Engineer: The target is a DUF192 domain-containing protein from Acidithiobacillus, with the sequence: MGLWREDERILQLFVAETWWSRARGLLGRPHLASDQGLWIAPCASVHGLGMSYPIDVVFLDAAQRIRRCARLQPWGMALCRDAAITIEIAAGACHRLALEPGQHLRRGPL

The starting minibinder is: DKISLEEAAKKLAEKYPDFEVKSVFIYNPKTGYYSIGEGEVDLSNLEDEFITKDVLMLGFKRDDGNYAIIAFKKKKN

The predicted pose of the binder on its target:
């Protein structure tokens, strides 16, 4: 699965399919590579419980437009009331990919 | 048998002496929202147990379709 912006694939995407995988997020998973992300839906808030490293978080609304990009610290929380989808990515990836509110993202082929 | 979430957290903390209670949440799987953990839980309804060197997370199914999530942090040496 890939994450696409317009005609560019910007990330390899993993999908959290169960309620507990959505609740756990990245806990117990390998560190995301700089070109990887975890798609969590439905999701409007994330926690860093038990994490030892920060990550970047992208909140999308139901139309898959970016509403907020945030840094999640270990043991922290981040939320976005208008979000329906959350993407967890490596720390710094929001800056590297120039992810900004208003952009549209979609899932597609890897 | 249902008990309060406060009582559940206390009982579980006794079972896991190397961990201390950090958070009690109600998780709504339809919206993906976490809210402050209030109400009751039956400890026999455990659906998920996740433990690392730093965190213990226990998830219990509630009658309303939500989940009670009790999270513990590993005590410092």
């Amino acid at each position: 699965m890939g994450l696409w912006r317009e005609d560019e694939r910007i990330l390899q995407l993993f999908v959290a399919e169960t309620w507990w995988s959505r609740a756990r997020g990245l806990l117990g998973r390998p560190h995301l590579a700089s070109d990887q992300g975890l798609w969590i839906a439905p999701c409007a808030s994330v926690h860093g419980l038990g994490m030892s490293y920060p990550i970047d978080v992208v909140f999308l609304d139901a139309a898959q437009r970016i509403r907020r990009c945030a840094r999640l610290q270990p043991w922290g929380m981040a939320l976005c009331r208008d979000a329906a989808i959350t993407i967890e990515i490596a720390a710094g990836a929001c800056h590297r990919l120039a992810l900004e509110p208003g952009q549209h993202l979609r899932r597609g082929p890897l | 048998d249902k008990i309060s979430l406060e009582e559940a957290a206390k009982k579980l903390a006794e079972k896991y002496p190397d961990f201390e209670v950090k958070s009690v949440f109600i998780y709504n799987p339809k919206t993906g929202y976490y809210s402050i953990g209030e109400g009751e839980v039956d400890l026999s309804n455990l659906e998920d147990e996740f433990i690392t060197k730093d965190v213990l997370m226990l998830g219990f199914k509630r009658d309303d379709g939500n989940y009670a999530i009790i999270a513990f942090k590993k005590k410092k040496n």

Analyst: Every structure and outcome here comes from computer prediction, with nothing measured in a lab.

Engineer: How would you describe the impact of the binder mutation Y67->F on binding?

Analyst: Negligible, most likely, in the prediction. Y67 both rests against the target's W19 and hydrogen-bonds to it. Phenylalanine keeps the ring contact but has no hydroxyl for the bond, and the binder's E47 loses its own bond to W19. Those bonds appear dispensable. The starting design remains the template, the best so far, on which each step builds.

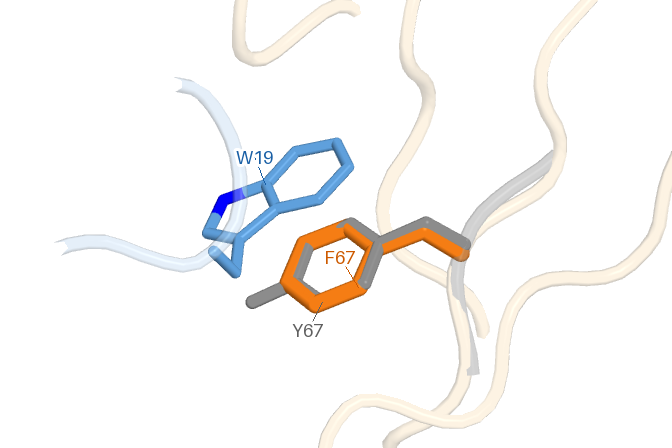
Y67->F beside the target's W19, with the old side chain in gray, the new one in orange and target residues in blue. Dashes in these pictures mark polar contacts in a single prediction; the text follows the consensus of the predictions, so the two can differ.

Engineer: Briefly: Y27->K and binding?

Analyst: Impairs it, by the prediction. The binder's Y27 lies against the target's W19, and with lysine there the complex cannot be placed reliably. A flexible, charged chain is probably a poor substitute for a ring next to tryptophan. The template keeps Y27.

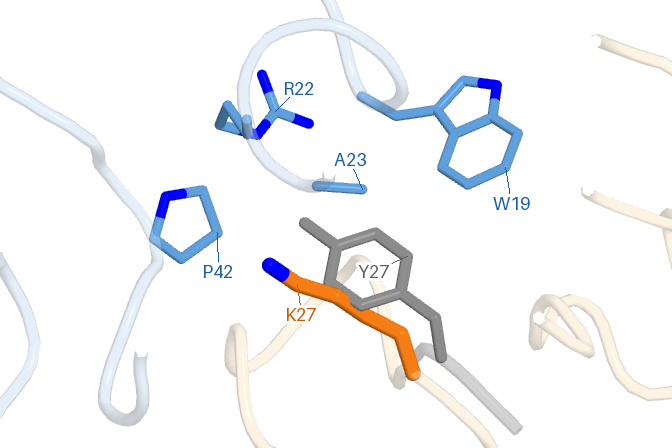
Y27->K with the target's W19, R22, A23 and P42.

Engineer: Classify the effect of Y34->F on binding to the target as increased, decreased, or unchanged.

Analyst: Predicted to be increased. Y34, on the binder's second strand, touches the target's S45 and H47 and hydrogen-bonds to the backbone of A23. Phenylalanine replaces that bond with nonpolar contact to A23, keeps the other two neighbours, and bonds to S45 through its own backbone. The binder's Y27 now reaches A23, Y33 meets S45, and T31 forms a backbone bond with the target's C43. Removing the hydroxyl may let this whole edge settle closer. F34 joins the template.

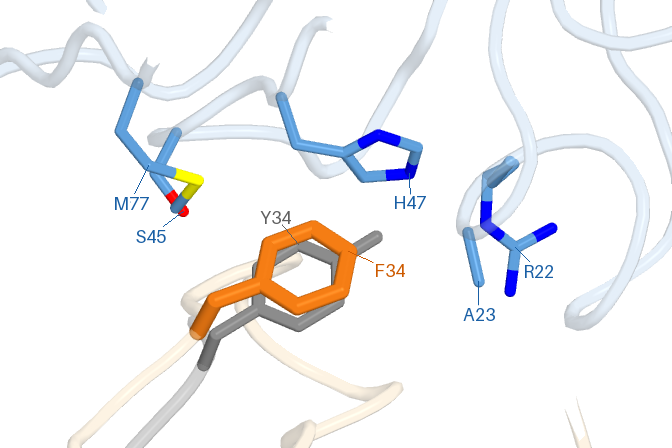
Y34->F among the target's A23, S45, H47 and M77.

Engineer: Is Y27->I a neutral change as far as binding goes?

Analyst: No, it's predicted to be strongly detrimental. The tyrosine now covers both W19 and A23 in a target helix, whereas isoleucine yields no dependable model of the complex. A short, branched side chain presumably cannot span the same surface. Y27 stays.

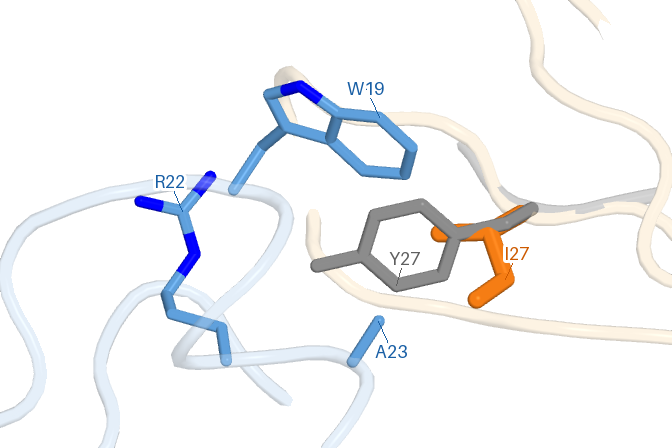
Y27->I near the target's W19, R22 and A23.

Engineer: Summarise the binding consequence of the F34->V variant for the target.

Analyst: Greatly reduced binding is expected. The ring of F34 links the target's helical A23 to its strand residues S45 and H47. With valine, the binder's placement becomes uncertain. Valine suits a strand well, but is probably too small to bridge that space, so the template is unchanged.

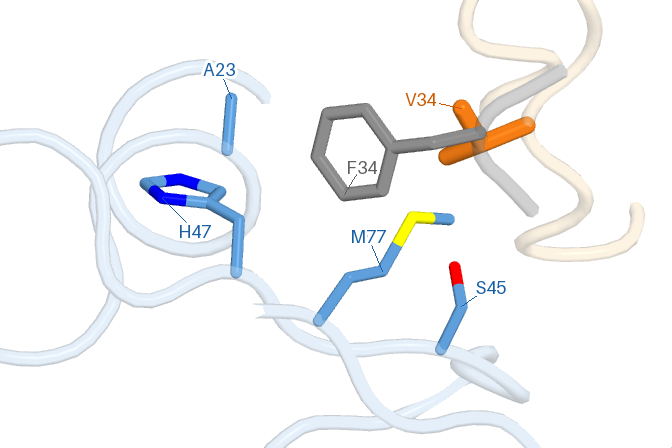
F34->V with the target's A23, S45, H47 and M77.

Engineer: Is it true that F34->R would leave binding to the target unaffected?

Analyst: No, predicted binding would drop. Arginine hydrogen-bonds to the target's S45 and still lies against H47, but gives up the ring's contact with A23. The binder's Y27 also loses A23, and its F25 leaves the target's L49 and M77, although M57 gains the target's W20. Arginine's length may fill some of the space, which could explain why it costs less than valine. F34 is retained.

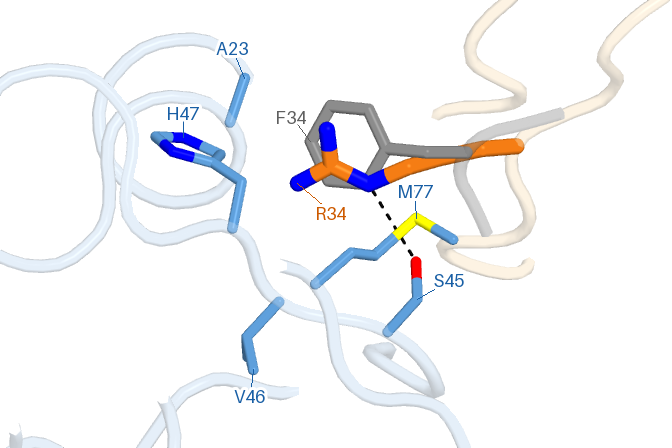
F34->R alongside the target's A23, S45, H47 and M77.

Engineer: How would you describe the impact of G32->I on binding?

Analyst: Very negative, most likely, according to the model. G32, in the binder's second strand, makes backbone-to-backbone hydrogen bonds with the target's A44 and S45. Isoleucine leaves no trustworthy bound arrangement. Such close pairing may have no room for a bulky side chain, or may need backbone angles that favor glycine. The template keeps G32.

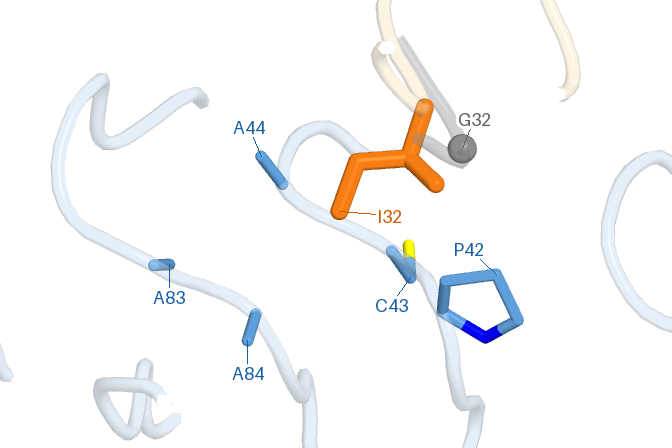
G32->I next to the target's P42, C43 and A44.

Engineer: Briefly: Y27->L and binding?

Analyst: Impairs it severely, in the prediction. Tyrosine's contacts with the target's W19 and A23 give way to a complex that cannot be modelled with confidence. Leucine branches farther from the backbone than isoleucine yet fares similarly, suggesting that a nonpolar side chain alone is not enough. The template stands.

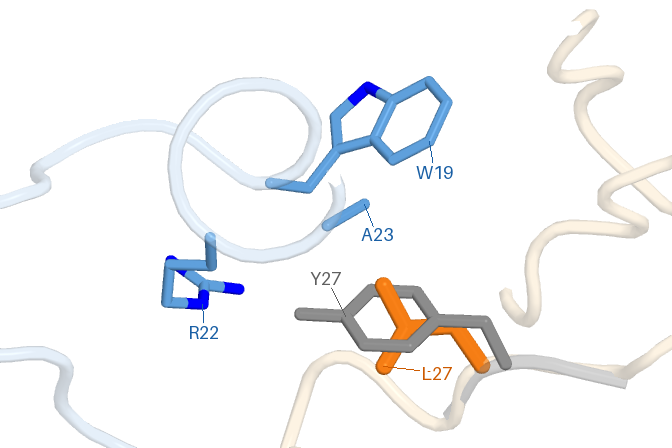
Y27->L by the target's W19, R22 and A23.

Engineer: Classify the effect of Y27->F on binding as increased, decreased, or unchanged.

Analyst: Decreased in the model, though less than with leucine or isoleucine. Phenylalanine touches the target's W19 and A23 just as tyrosine does, which supports the value of a flat ring here. The contacts don't explain why losing the hydroxyl hurts. Tyrosine remains in the template.

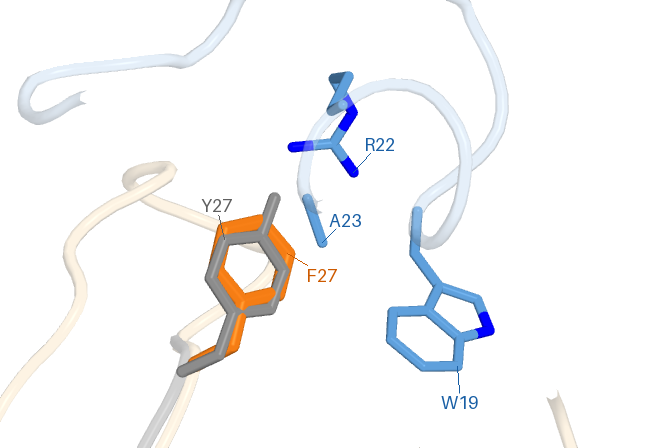
Y27->F facing the target's W19, R22 and A23.

Engineer: Is F34->A a neutral change as far as binding goes?

Analyst: No, it's computed to be highly detrimental. Alanine keeps the backbone bond to the target's S45 but loses the side-chain contacts with A23, S45 and H47. The binder's Y33 and M57 let go of S45 and H47 respectively, and its D48 loses a salt bridge to the target's R24. New contacts from the binder's F50 and M57 to the target's W20 do not compensate. The ring's bulk seems to matter, and F34 stays.

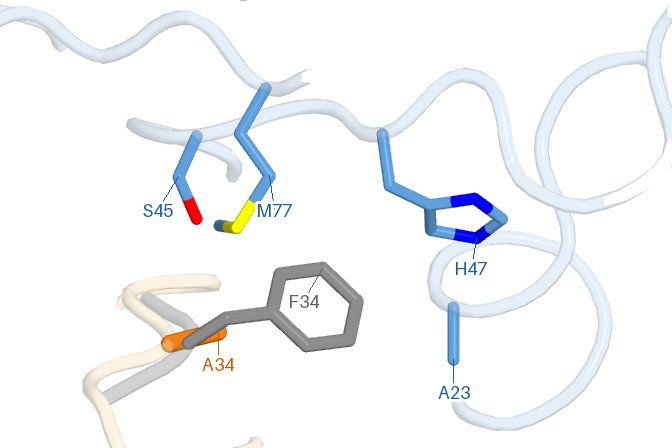
F34->A amid the target's A23, S45, H47 and M77.

Engineer: Summarise the binding consequence of the F50->I variant.

Analyst: Greatly enhanced binding is predicted. F50, on the binder's third strand, lies over the target's R24, L27 and G28. Isoleucine keeps R24 and L27 and exchanges G28 for W20. The binder's T52 gains L27, and its M57 gains W20 and R24. Meanwhile the binder's D48 loses both the R24 salt bridge and its contact with W19, and F25 parts from the target's L49. The smaller, strand-friendly side chain may let the sheet sit more snugly against the target's helix, outweighing those losses. I50 enters the template.

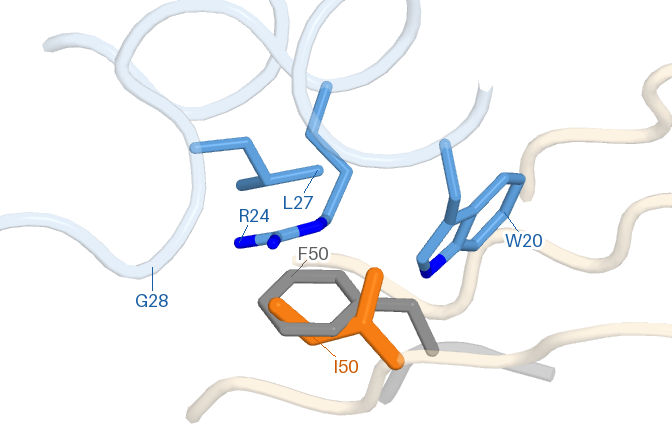
F50->I with the target's W20, R24, L27 and G28.

Engineer: Is it true that A71->L would leave binding unaffected?

Analyst: No, modelled binding would drop sharply. A71, on the binder's fifth strand, only grazes the target's L49, while leucine presses against L49 and W75. But the binder's F25 shifts from the target's M77 to L49, and T31 loses its backbone bonds with the target's C43 and A44. The extra bulk may lever the binder away from that pairing. The template keeps alanine.

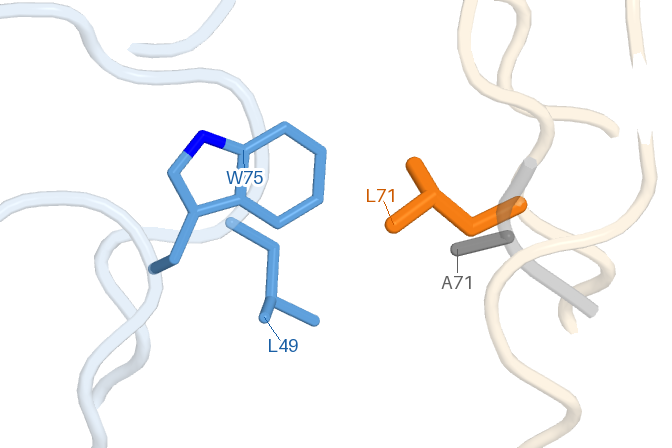
A71->L beside the target's L49 and W75.

Engineer: How would you describe the impact of K73->F on binding?

Analyst: Strongly negative, the prediction suggests. K73, on the same strand, rests against the target's W75, and phenylalanine adds contact with L49. However, backbone bonds from the binder's T31 to the target's A44 and from G32 to S45 disappear, as does Y33's contact with S45. Again, a local hydrophobic gain seems to disturb the pairing elsewhere. K73 stays.

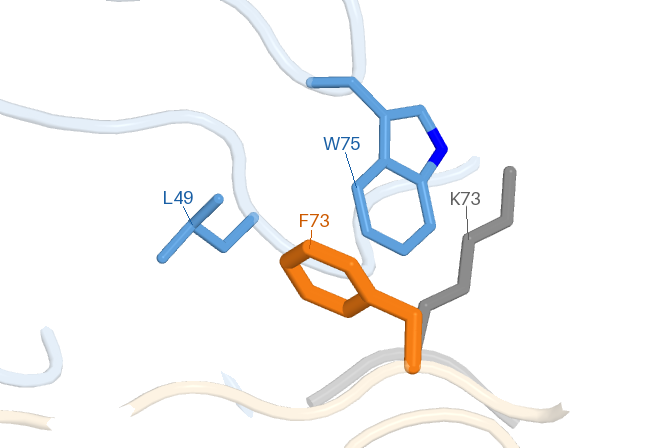
K73->F near the target's L49 and W75.

Engineer: Briefly: I50->P and binding?

Analyst: Expected to impair it badly. Of isoleucine's target partners W20, R24 and L27, proline keeps only R24, and the binder's M57 loses W20 too. Several earlier contacts return, including D48's salt bridge to R24 and Y67's hydrogen bond to the target's W19, without rescuing it. Proline covers less surface and, lacking a backbone NH, may distort the strand. I50 remains.

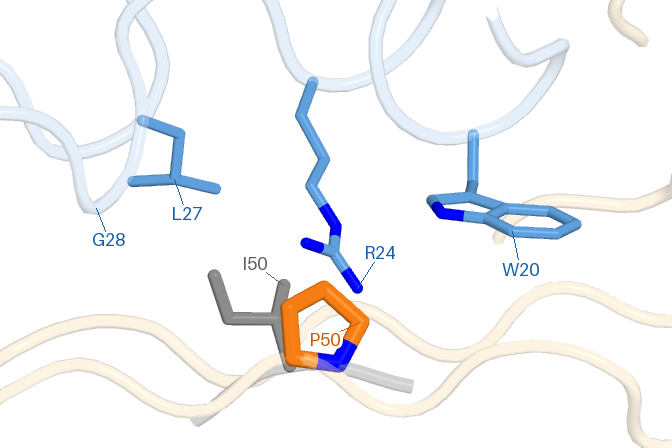
I50->P opposite the target's W20, R24, L27 and G28.

Engineer: Classify the effect of T31->V on binding as increased, decreased, or unchanged.

Analyst: Increased, by the prediction. T31 sits in the binder loop just before G32 and makes backbone bonds with the target's C43 and A44. Valine makes the same ones, so the contacts leave the gain unexplained. Swapping a hydroxyl for a methyl preserves the shape and might better suit the surroundings near the target's P42. V31 is carried into the template.

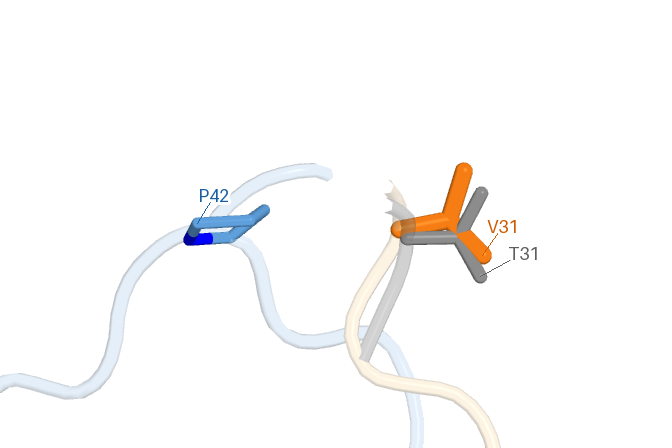
T31->V close to the target's P42.

Engineer: On this template, is Y27->K a neutral change as far as binding goes?

Analyst: No, it's predicted to be very detrimental. Tyrosine still lies against the target's W19 and A23, and lysine once more gives no reliable complex. The gains at other positions apparently cannot stand in for this ring, so Y27 is kept.

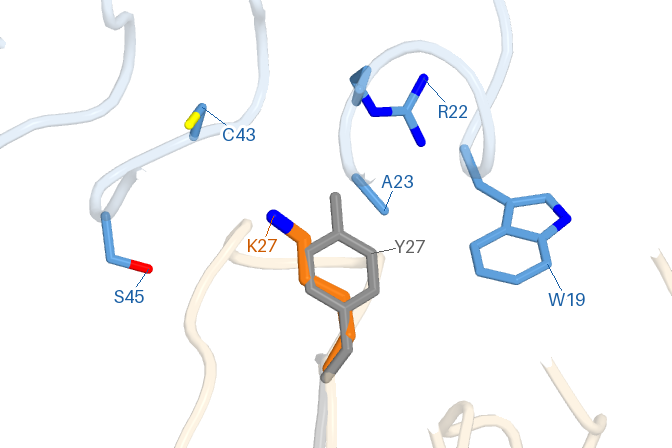
Y27->K among the target's W19, R22, A23 and S45.

Engineer: Summarise the binding consequence of the D48->F variant.

Analyst: Reduced binding, as modelled. D48, on the binder's third strand, touches the target's W20, and phenylalanine reaches both W19 and W20. Yet the binder's I50 loses W20, and M57 loses W20 and R24. The large ring probably displaces contacts that came with I50. The template keeps D48.

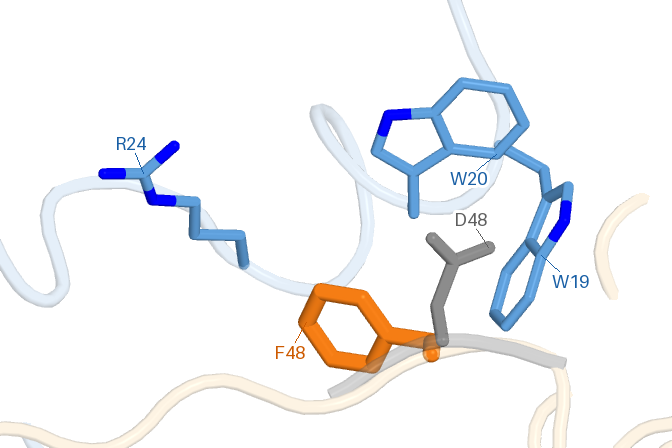
D48->F with the target's W19, W20 and R24.

Engineer: Which design comes out best overall?

Analyst: The one carrying T31->V + Y34->F + F50->I. Its modelled interface is confident, and its predicted binding is far better than the starting design's. Its sequence is: DKISLEEAAKKLAEKYPDFEVKSVFIYNPKVGYFSIGEGEVDLSNLEDEIITKDVLMLGFKRDDGNYAIIAFKKKKN

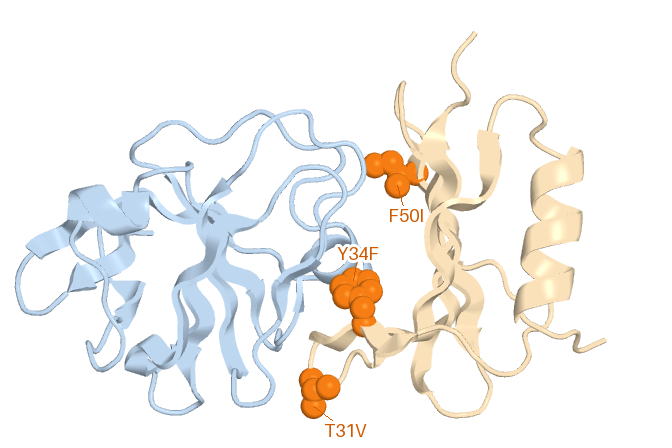
The whole final complex, with the target in pale blue, the binder in pale orange and the side chains that differ from the start as orange spheres.

Engineer: What does this target want from a binder?

Analyst: The predictions favor close backbone pairing with the target's C43, A44 and S45, supplied by the binder's V31, G32 and F34. Valine is preferred to threonine at 31, and glycine to isoleucine at 32.

Two binder rings appear to anchor that edge. Position 27 favors tyrosine against the target's W19 and A23, with phenylalanine second best. Position 34 favors phenylalanine among the target's A23, S45, H47 and M77. Aliphatic or positively charged replacements do poorly at both. Over the target's W20, R24 and L27, the predictions favor a medium-sized nonpolar side chain, isoleucine at binder position 50, supported by M57.

They argue against proline at 50 and against large hydrophobic replacements for the binder's D48, A71 and K73, each of which adds local contact while breaking others. The hydrogen bonds to the target's W19 and the salt bridge to its R24 look expendable, whereas the backbone pairing and close nonpolar fit look worth protecting.